The target was a sigma factor from Gammaproteobacteria.

Target sequence: MVLELLEDIARLLEGLKPEVRKVFLMVQCDWLTYKLITKQMGISLRSVERYVAEALYYCSVLRYGANE

Starting antibody Fv, with VH and VL each numbered sequentially: VH: QVQLVQSGGEVKKPGASVKVSCKASGYGFSGGTISWVRQAPGQGLEWMGWIGLITGITNYEQKFQGRVTMTTDTSTGTAYMELRSLTSDDTAVYYCARGNRYDDGGVTGMFLAVWGQGTTVTVSS VL: DIQLTQSPDSLAVSLGERATINCKSSQSLYDDYTGKNDLAWYQQKPGQPPKLLIYWGSTRASGVPDRFSGSGSGTDFTLTISSLQAEDVAVYYCQQSYDEPRTFGGGTKVDIK

Folding the sequences together gives this model.
Amino acid sequence: MVLELLEDIARLLEGLKPEVRKVFLMVQCDWLTYKLITKQMGISLRSVERYVAEALYYCSVLRYGANE
Amino acid sequence: QVQLVQSGGEVKKPGASVKVSCKASGYGFSGGTISWVRQAPGQGLEWMGWIGLITGITNYEQKFQGRVTMTTDTSTGTAYMELRSLTSDDTAVYYCARGNRYDDGGVTGMFLAVWGQGTTVTVSS
Amino acid sequence: DIQLTQSPDSLAVSLGERATINCKSSQSLYDDYTGKNDLAWYQQKPGQPPKLLIYWGSTRASGVPDRFSGSGSGTDFTLTISSLQAEDVAVYYCQQSYDEPRTFGGGTKVDIK
């Protein structure tokens, strides 16, 4: 179910800082443009890019965390 | 292919509230936003705000801040807009609308590709 | 807020002739990051919800006839109906998504002369 999958994704992302998780979900689930997110969050475009990259890195660590 | 079906028209007295529903037919919401736009009789289109369907994050036009609440119920694929403290100036057709994530590089959330049929709200003594 | 001024307010055009509608923005709608203009055009027929015609200033939405075209950049935008058909009688609105709140133009009513 889409709802069940989204709840699972949110649970997996609990290790991200709240602002990073919020930005990532806004991009991935609400399909907001980076520009709209800058206005919504009061942050720079650079910060939106950095937060998305941080979230993607975090997800890659969850997937391959055994490397540690 | 998703259609937005809105609740039926309503007649309200000044001071009351109205809650309009907007249901995605077929497979429900897969993501994105729902925006609300209204149109008074013989007038143009007026932006009210939007809600992120998954995060529940809202953005309201300043004119409506404090009087409007937008919510979603993802289990039923339904978005809601509640407008409180109605006056005759709130008589309008209320539309829900959304962008699409198309394979043609489509714009999500920026432009309103899919519209509900509209809900007429009449506020009169 | 970004203001959109449409002209003319109404316009009568003979069947098969060209209709031209202008939308002027109080500030540039060109987004350097995406390389696109954040402007759309909608058609609204009586008793119906608006229908998206053009987005990103010039991209036709799916199912929109070729006679509809959008042009312009920055602050000045044009919707052109190259050969007006009877079913094109409607009110046309421009809308910007460059900045919040999103705003619409005041509308242009197109009728058959």

All structures and outcomes described here came from computational prediction, and none was confirmed by experiment.

## Trial 1

Three VH substitutions were made: Leu53 to Gly, Asn59 to Phe and Thr108 to Pro. The Leu53 backbone had hydrogen-bonded to target Asp30 and Asn59 to target Gln40, while Thr108 had grazed target Trp31. The combination was predicted to impair binding, so the starting design remained the parent. The variant could not be placed reliably on the target. Phenylalanine lacks asparagine's hydrogen-bonding amide, and glycine and proline alter loop flexibility, so any of the three might have contributed.

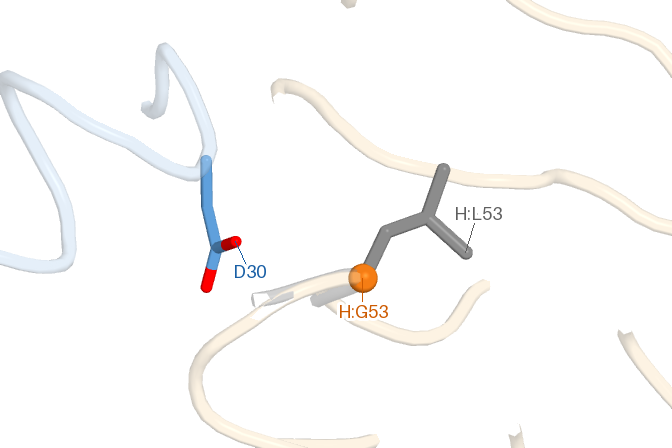
VH Leu53 to Gly beside target Asp30, with the old side chain gray, the new residue orange and the target blue. The close-ups each come from a single predicted structure, whose polar contacts are dashed; the discussion ignores those that don't recur across predictions.

## Trial 2

VH Gly32 to Asn, Leu53 to Asn and Ile54 to Tyr came next. Gly32 had shared a backbone hydrogen bond with target Cys29. The other two backbones had bonded to target Asp30, and Ile54 had rested against target Leu6 and Cys29. These substitutions were predicted to be very harmful. No dependable binding geometry emerged, possibly because larger side chains obstructed the close approach that backbone bonds require.

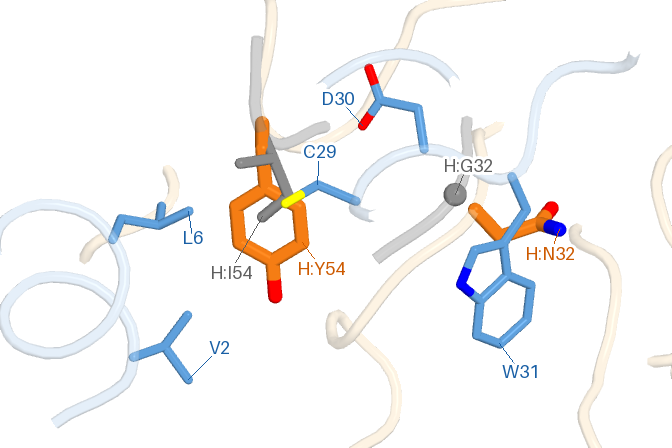
VH Ile54 to Tyr and Gly32 to Asn, with target Leu6, Cys29 and Asp30.

## Trial 3

VH Gly32 to Glu and Gly52 to Ser accompanied VL Tyr98 to Arg. Gly32 had bonded to target Cys29, Gly52 had brushed target Asp30, and the Tyr98 backbone had bonded to target Lys35. Predicted binding was severely impaired, and the arrangement of the complex was uncertain. A glutamate at VH 32 may have brought both bulk and repulsive charge near target Asp30.

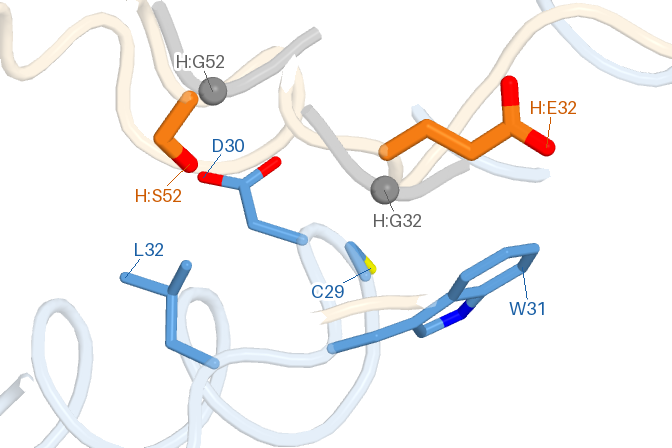
VH Gly32 to Glu and Gly52 to Ser, overlaid on the parent's pose near target Cys29 and Asp30.

## Trial 4

This trial combined VH Gly32 to Leu, Arg101 to Tyr and Thr108 to Met. Beside the bond from Gly32 to target Cys29, Arg101 had lain against target Trp31, which Thr108 only just reached. The set was predicted to be strongly harmful and gave no trustworthy model of the complex. Polar, acidic and hydrophobic replacements for Gly32 had now fared alike, suggesting a shortage of room, although none was tested alone.

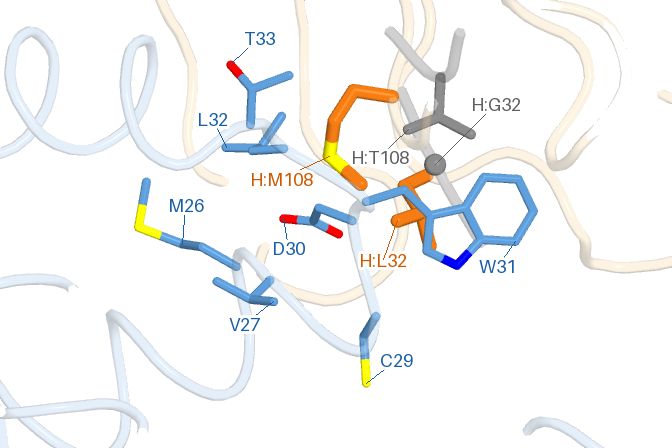
VH Gly32 to Leu and Thr108 to Met, overlaid on the parent's pose near target Cys29, Asp30 and Trp31.

## Trial 5

VH Ile54 to Phe and Arg98 to Lys were joined by VL Tyr98 to Ile. Ile54 had contacted target Leu6, Cys29 and Asp30, Arg98 had skimmed target Trp31, and Tyr98 had made a backbone bond to target Lys35. The changes were predicted to be harmless but offered no gain and were not kept. Phe54 preserved the isoleucine's contacts, suggesting room for a ring. VL Ile98 traded the backbone bond for packing against target Lys35, which lost its salt bridges to VL Asp31 and Asp38. Those bridges were perhaps dispensable, or their loss was offset.

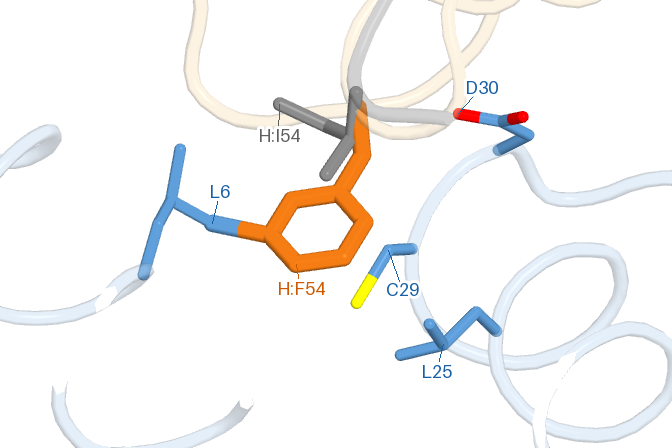
VH Ile54 to Phe among target Leu6, Leu25, Cys29 and Asp30.

## Trial 6

The substitutions were VH Gly31 to Glu, Thr55 to Lys and Asn59 to Gln. Thr55 had nestled against target Leu25, Met26 and Asp30, bonding to the aspartate through both backbone and side chain. Gly31 had grazed target Cys29 and Trp31, and Asn59 had bonded to target Gln40. A large impairment of binding was predicted, with no reliable placement of the antibody. A long lysine probably could not reproduce the compact fit of threonine and its hydroxyl.

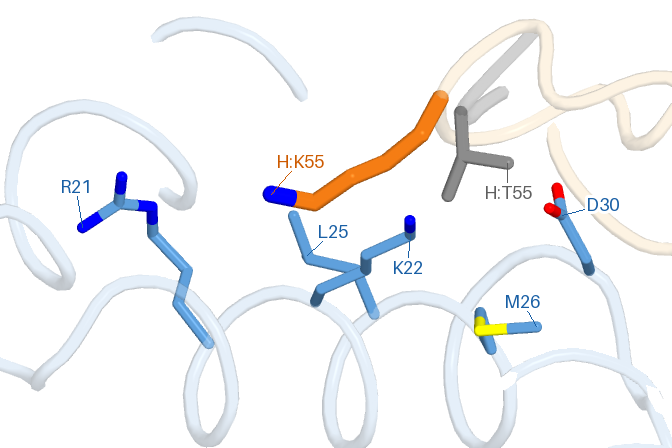
VH Thr55 to Lys, overlaid on the parent's pose near target Leu25, Met26 and Asp30.

## Trial 7

VH Ile57 to Ala, Arg98 to Tyr and Asn100 to Leu were made together. Ile57 had packed against target Lys22, Met26 and Gln40, Arg98 had skimmed target Trp31, and Asn100 had made no lasting contact. The set was predicted to improve binding, and the variant became the parent. VH Tyr98 settled against target Trp31, Ala57 kept only faint contacts, and Leu100 made none consistently. VH Met110 lost its packing with target Thr33. The aromatic contact may have helped, but the contacts alone did not explain the gain.

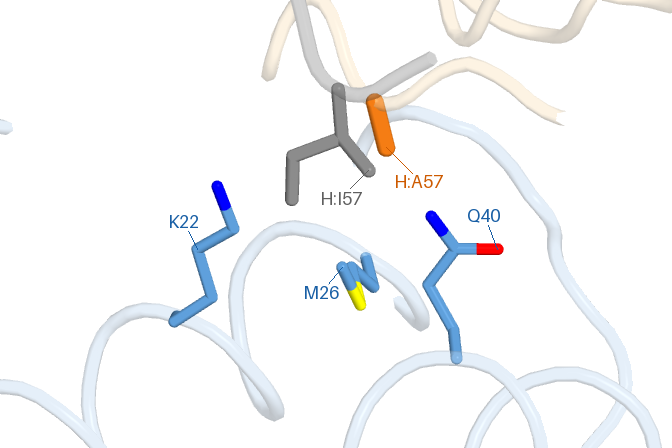
VH Ile57 to Ala beside target Lys22, Met26 and Gln40.

## Trial 8

VH Thr55 to Gly and Asn59 to Trp were combined with VL Asp31 to Gln. Thr55 had engaged target Leu25, Met26 and Asp30, Asn59 now only brushed target Gln40, and Asp31 had formed a salt bridge with target Lys35. The result was predicted to be very harmful, and no clear binding mode remained. Glycine, like lysine earlier, lacked threonine's hydroxyl and branching, a plausible cause, although both trials also replaced Asn59.

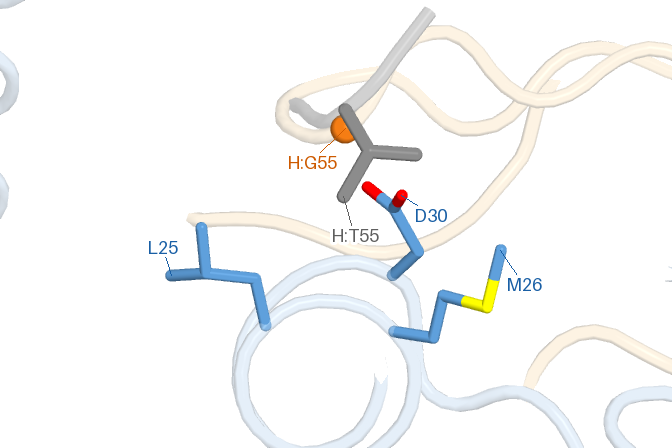
VH Thr55 to Gly beside target Leu25, Met26 and Asp30.

## Trial 9

VH Gly99 to Arg came with VL Tyr33 to Lys and Asp38 to Asn. Gly99 had grazed target Trp31, and Asp38 had paired with target Lys35. Tyr33 had lain against target Tyr34, Leu45 and Glu49, hydrogen-bonding to the last. Together the substitutions were predicted to impair binding. Arg99 gained packing and a hydrogen bond with target Trp31, but both new VL residues disengaged, and VL Asp31 also lost its salt bridge. Since losing both bridges had been tolerated in trial 5, the missing tyrosine seemed the likelier cause.

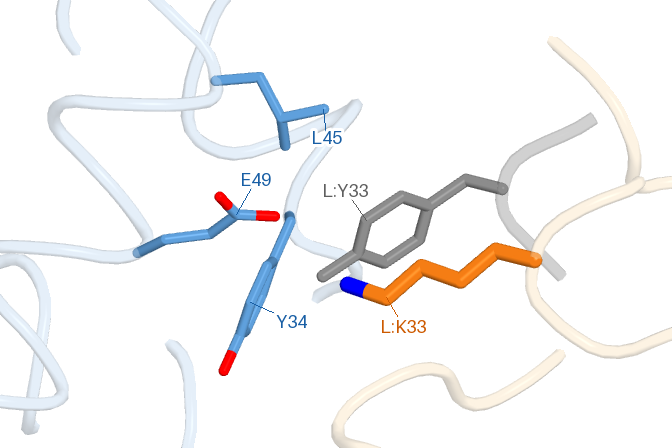
VL Tyr33 to Lys with target Tyr34, Leu45 and Glu49.

## Trial 10

The next set was VH Phe29 to Leu, Ser30 to Arg and Arg101 to Tyr. Phe29 had lightly touched target Val2, while target Trp31 had met Ser30 loosely and Arg101 closely. The predicted effect was harmful. Leu29 kept its faint contact and VH Thr74 gained packing with target Val2, but neither Arg30 nor Tyr101 engaged the target steadily. Reduced coverage of the tryptophan may have been responsible.

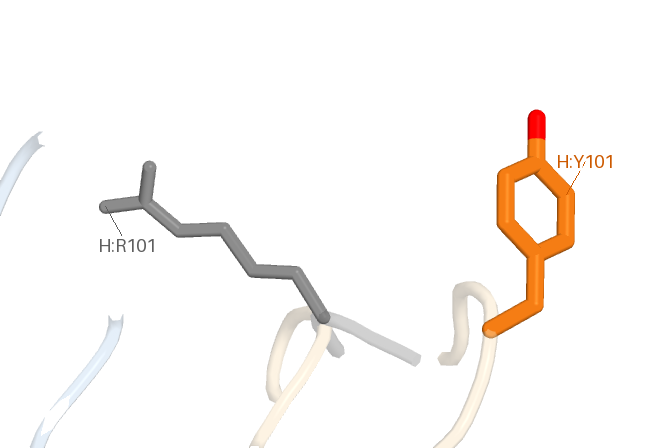
VH Arg101 to Tyr, with the parent overlaid on the new pose and no target residue near enough to draw.

## Trial 11

VH Thr108 to Leu accompanied VL Asp38 to Tyr and Glu100 to Gln. In this parent, Thr108 had bonded to the backbone of target Trp31, Asp38 had paired with target Lys35, and Glu100 had leaned on target Leu36. Binding was predicted to be greatly impaired, and the new contacts could not be assigned with confidence. Removing a hydroxyl, along with two negative charges near the target's lysines, offered a possible explanation.

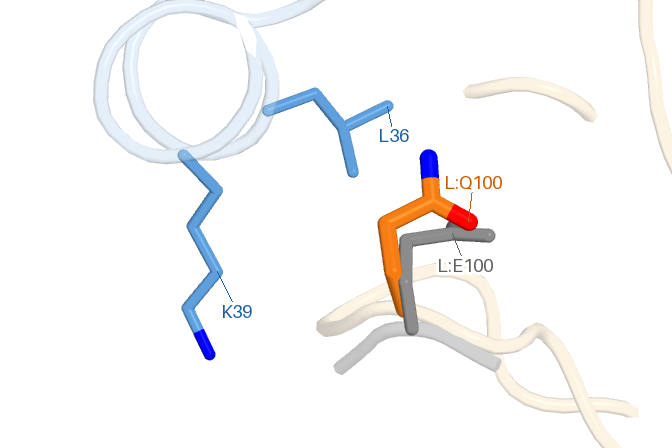
VL Glu100 to Gln near target Leu36 and Lys39.

## Trial 12

This trial combined VH Ile54 to Val, Gly99 to Asn and Thr108 to Asn. Ile54 had contacted target Leu6, Cys29 and Asp30. Gly99 had grazed target Trp31, whose backbone had bonded to Thr108. The substitutions were predicted to be helpful, and all were carried forward. Val54 retained the old contacts, and Asn99 touched the target only lightly. Asn108 bonded to the backbones of target Val27 and Leu32 and packed against target Trp31, Leu32 and Thr33. Its amide, able to donate and accept hydrogen bonds, seemed suited to this exposed backbone, though its contribution was not isolated.

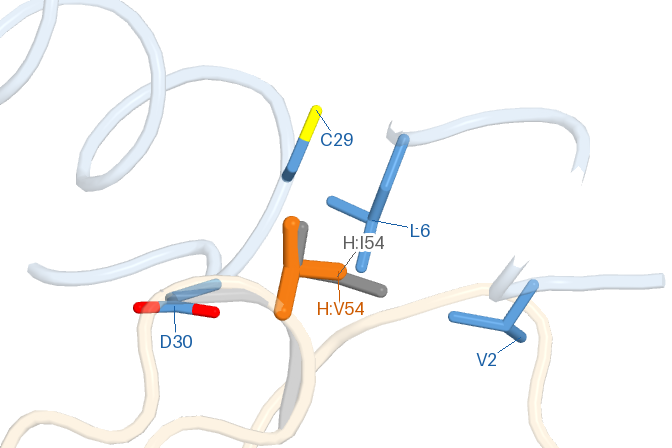
VH Ile54 to Val among target Val2, Leu6, Cys29 and Asp30.

## Trial 13

VH Thr58 to Lys and Gly109 to Ile were joined by VL Arg102 to Phe. The Thr58 backbone had bonded to target Gln40, Gly109 had skimmed target Trp31 and Thr33, and Arg102 had lacked a steady partner on the target. Predicted binding improved, making this variant the parent. Lys58 and Ile109 kept the earlier contacts, while Phe102 packed against target Leu36. That hydrophobic contact may have outweighed the packing lost between VH Asn108 and target Thr33 and between VH Met110 and target Leu32.

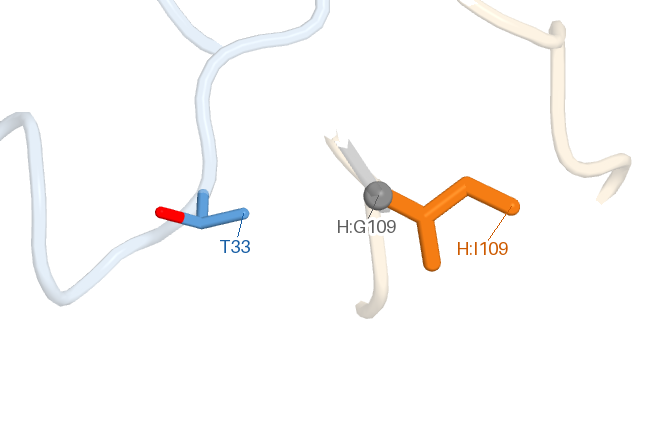
VH Gly109 to Ile beside target Thr33.

## Trial 14

VH Gly28 to Asn and Thr33 to Ser came with VL Tyr98 to Phe. Gly28 had made no stable contact, Thr33 had brushed target Asp30 and Leu32, and the Tyr98 backbone had bonded to target Lys35. The set was predicted to be harmless, with no advantage, and the parent was retained. Ser33 gained a backbone-to-backbone bond with target Asp30, while Asn28 stayed unengaged. Phe98 kept the bond to target Lys35, which needed no side-chain hydroxyl.

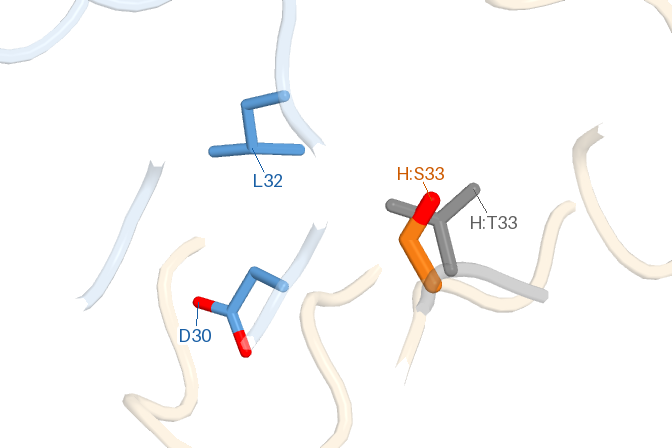
VH Thr33 to Ser beside target Asp30 and Leu32.

## Trial 15

The substitutions were VH Phe29 to Pro, Gly32 to Asp and Leu53 to Ile. Phe29 had no steady contact in this parent, whereas Gly32 and Leu53 had made backbone bonds to target Cys29 and Asp30, respectively. The trio was predicted to impair binding severely. Ile53 kept its bond, but Asp32 did not. Packing also disappeared between VH Val54 and target Leu6 and between VH Tyr98 and target Trp31. As suspected earlier, a side chain at VH 32 may have pushed the surfaces apart.

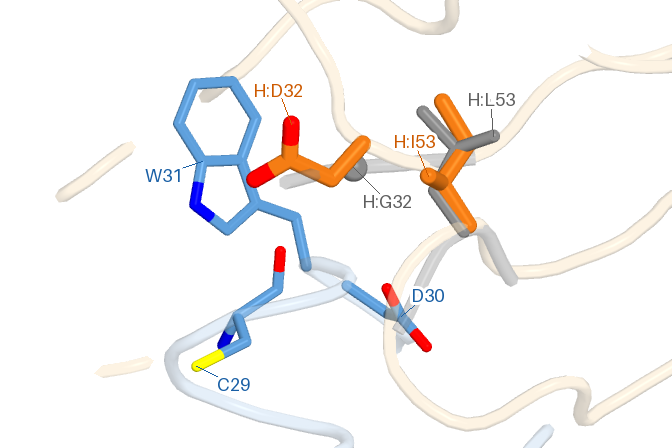
VH Gly32 to Asp and Leu53 to Ile, with target Cys29, Asp30 and Trp31.

## Trial 16

VH Val54 to Leu, Arg101 to Pro and Asn108 to Lys were tested together. Val54 had contacted target Leu6, Cys29 and Asp30. The other two had flanked target Trp31, with Asn108 bonding to the backbones of target Val27 and Leu32. This combination was predicted to be harmful. All three positions kept their packing and Lys108 also reached target Thr33, but the asparagine's hydrogen bonds vanished. Their loss was a likely cost, although proline might also have constrained the loop.

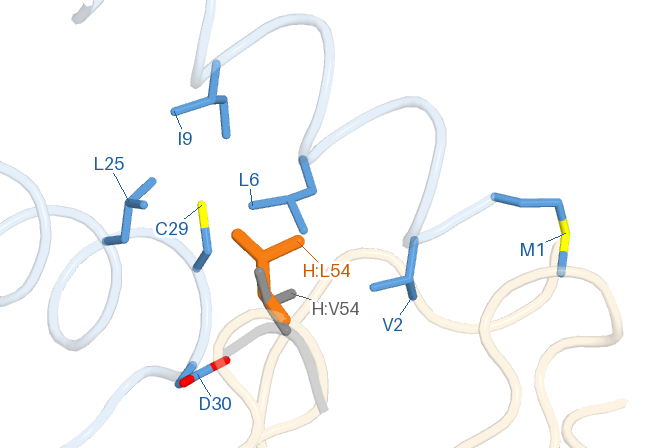
VH Val54 to Leu among target Leu6, Ile9, Leu25, Cys29 and Asp30.

## Trial 17

VH Gly28 to Asn and Thr33 to Ser returned, now with VH Tyr98 to Arg. Gly28 had been unengaged, Thr33 had brushed target Asp30 and Leu32, and Tyr98 had rested on target Trp31. The set was predicted to improve binding and was adopted into the parent. Ser33 again bonded to the backbone of target Asp30, and Arg98 packed against target Trp31, now joined by VH Asn99. VH Arg101 gained hydrogen bonds to target Gln28 and the backbone of target Val27.

Comparison with trial 14 pointed toward Arg98, although that trial also carried a VL substitution. Arginine was the starting residue, replaced during the gain in trial 7, so its value probably depended on the remodelled loop around it.

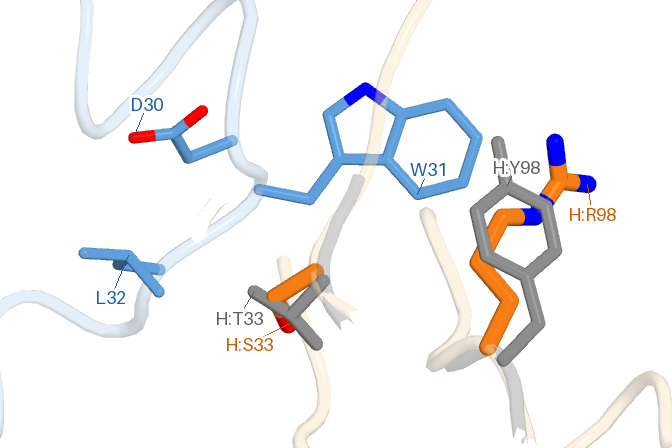
VH Thr33 to Ser and Tyr98 to Arg, with target Asp30, Trp31 and Leu32.

## Trial 18

VH Gly31 to Leu, Asn99 to Gly and Met110 to Tyr were combined. Gly31 had grazed target Cys29 and Trp31, Asn99 had packed against that tryptophan and bonded to its backbone, and Met110 had lain against target Leu36. The changes were predicted to impair binding and were discarded. Leu31 made closer contacts and Tyr110 kept the methionine's, but Gly99 scarcely reached the tryptophan. VH Asn108 also lost its packing there and its bonds to the target backbone, suggesting that Asn99 had helped organize the loop or that the bulkier newcomers disturbed it.

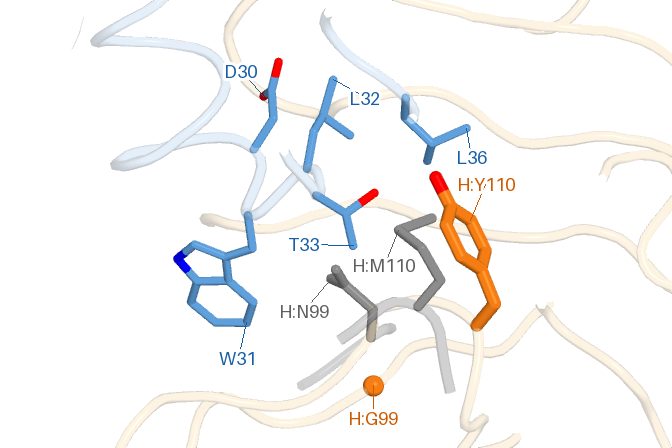
VH Met110 to Tyr and Asn99 to Gly, with target Trp31, Leu32 and Leu36.

## The resulting design

The best design came from trial 17 and was predicted to bind far better than the start. It carried VH Asn28, Ser33, Val54, Ala57, Lys58, Asn99, Leu100, Asn108 and Ile109, together with VL Phe102.

Final sequence: VH: QVQLVQSGGEVKKPGASVKVSCKASGYNFSGGSISWVRQAPGQGLEWMGWIGLVTGAKNYEQKFQGRVTMTTDTSTGTAYMELRSLTSDDTAVYYCARNLRYDDGGVNIMFLAVWGQGTTVTVSS VL: DIQLTQSPDSLAVSLGERATINCKSSQSLYDDYTGKNDLAWYQQKPGQPPKLLIYWGSTRASGVPDRFSGSGSGTDFTLTISSLQAEDVAVYYCQQSYDEPFTFGGGTKVDIK

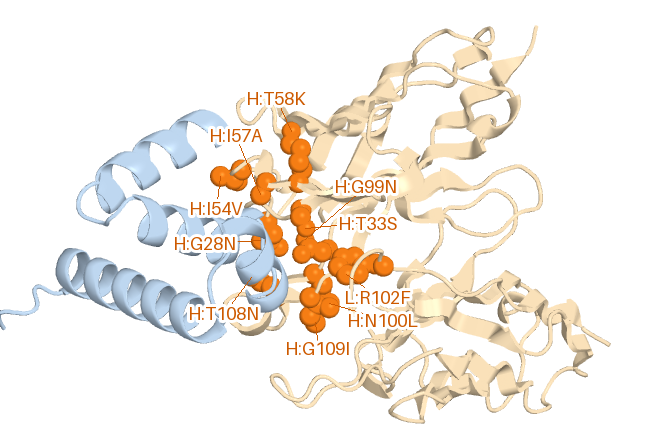
The final complex, with the target pale blue, the binder pale orange and side chains differing from the start as orange spheres.

The predictions favored a close fit around target residues Val27 to Leu32. This rested on glycine at VH 32, backbone bonds from VH 33 and 53 to 55 to target Asp30, a hydrophobic residue at VH 54 and threonine at VH 55. Around target Trp31, they favored side chains able both to pack and to hydrogen-bond: arginines at VH 98 and 101 and asparagines at VH 99 and 108. Farther along the target, the preferred design placed aromatic rings at VH 50 and VL 102 against target Leu36, VL Tyr33 against target Tyr34, Leu45 and Glu49, and aspartates at VL 31, 38 and 99 opposite target Lys35 and Lys39.

Although substitutions were always tested in groups, the predictions argued against adding a side chain at VH 32, placing proline or a long or hydrophobic residue at VH 108, and replacing VH Thr55, VH Asn59, VH Arg101 or VL Tyr33.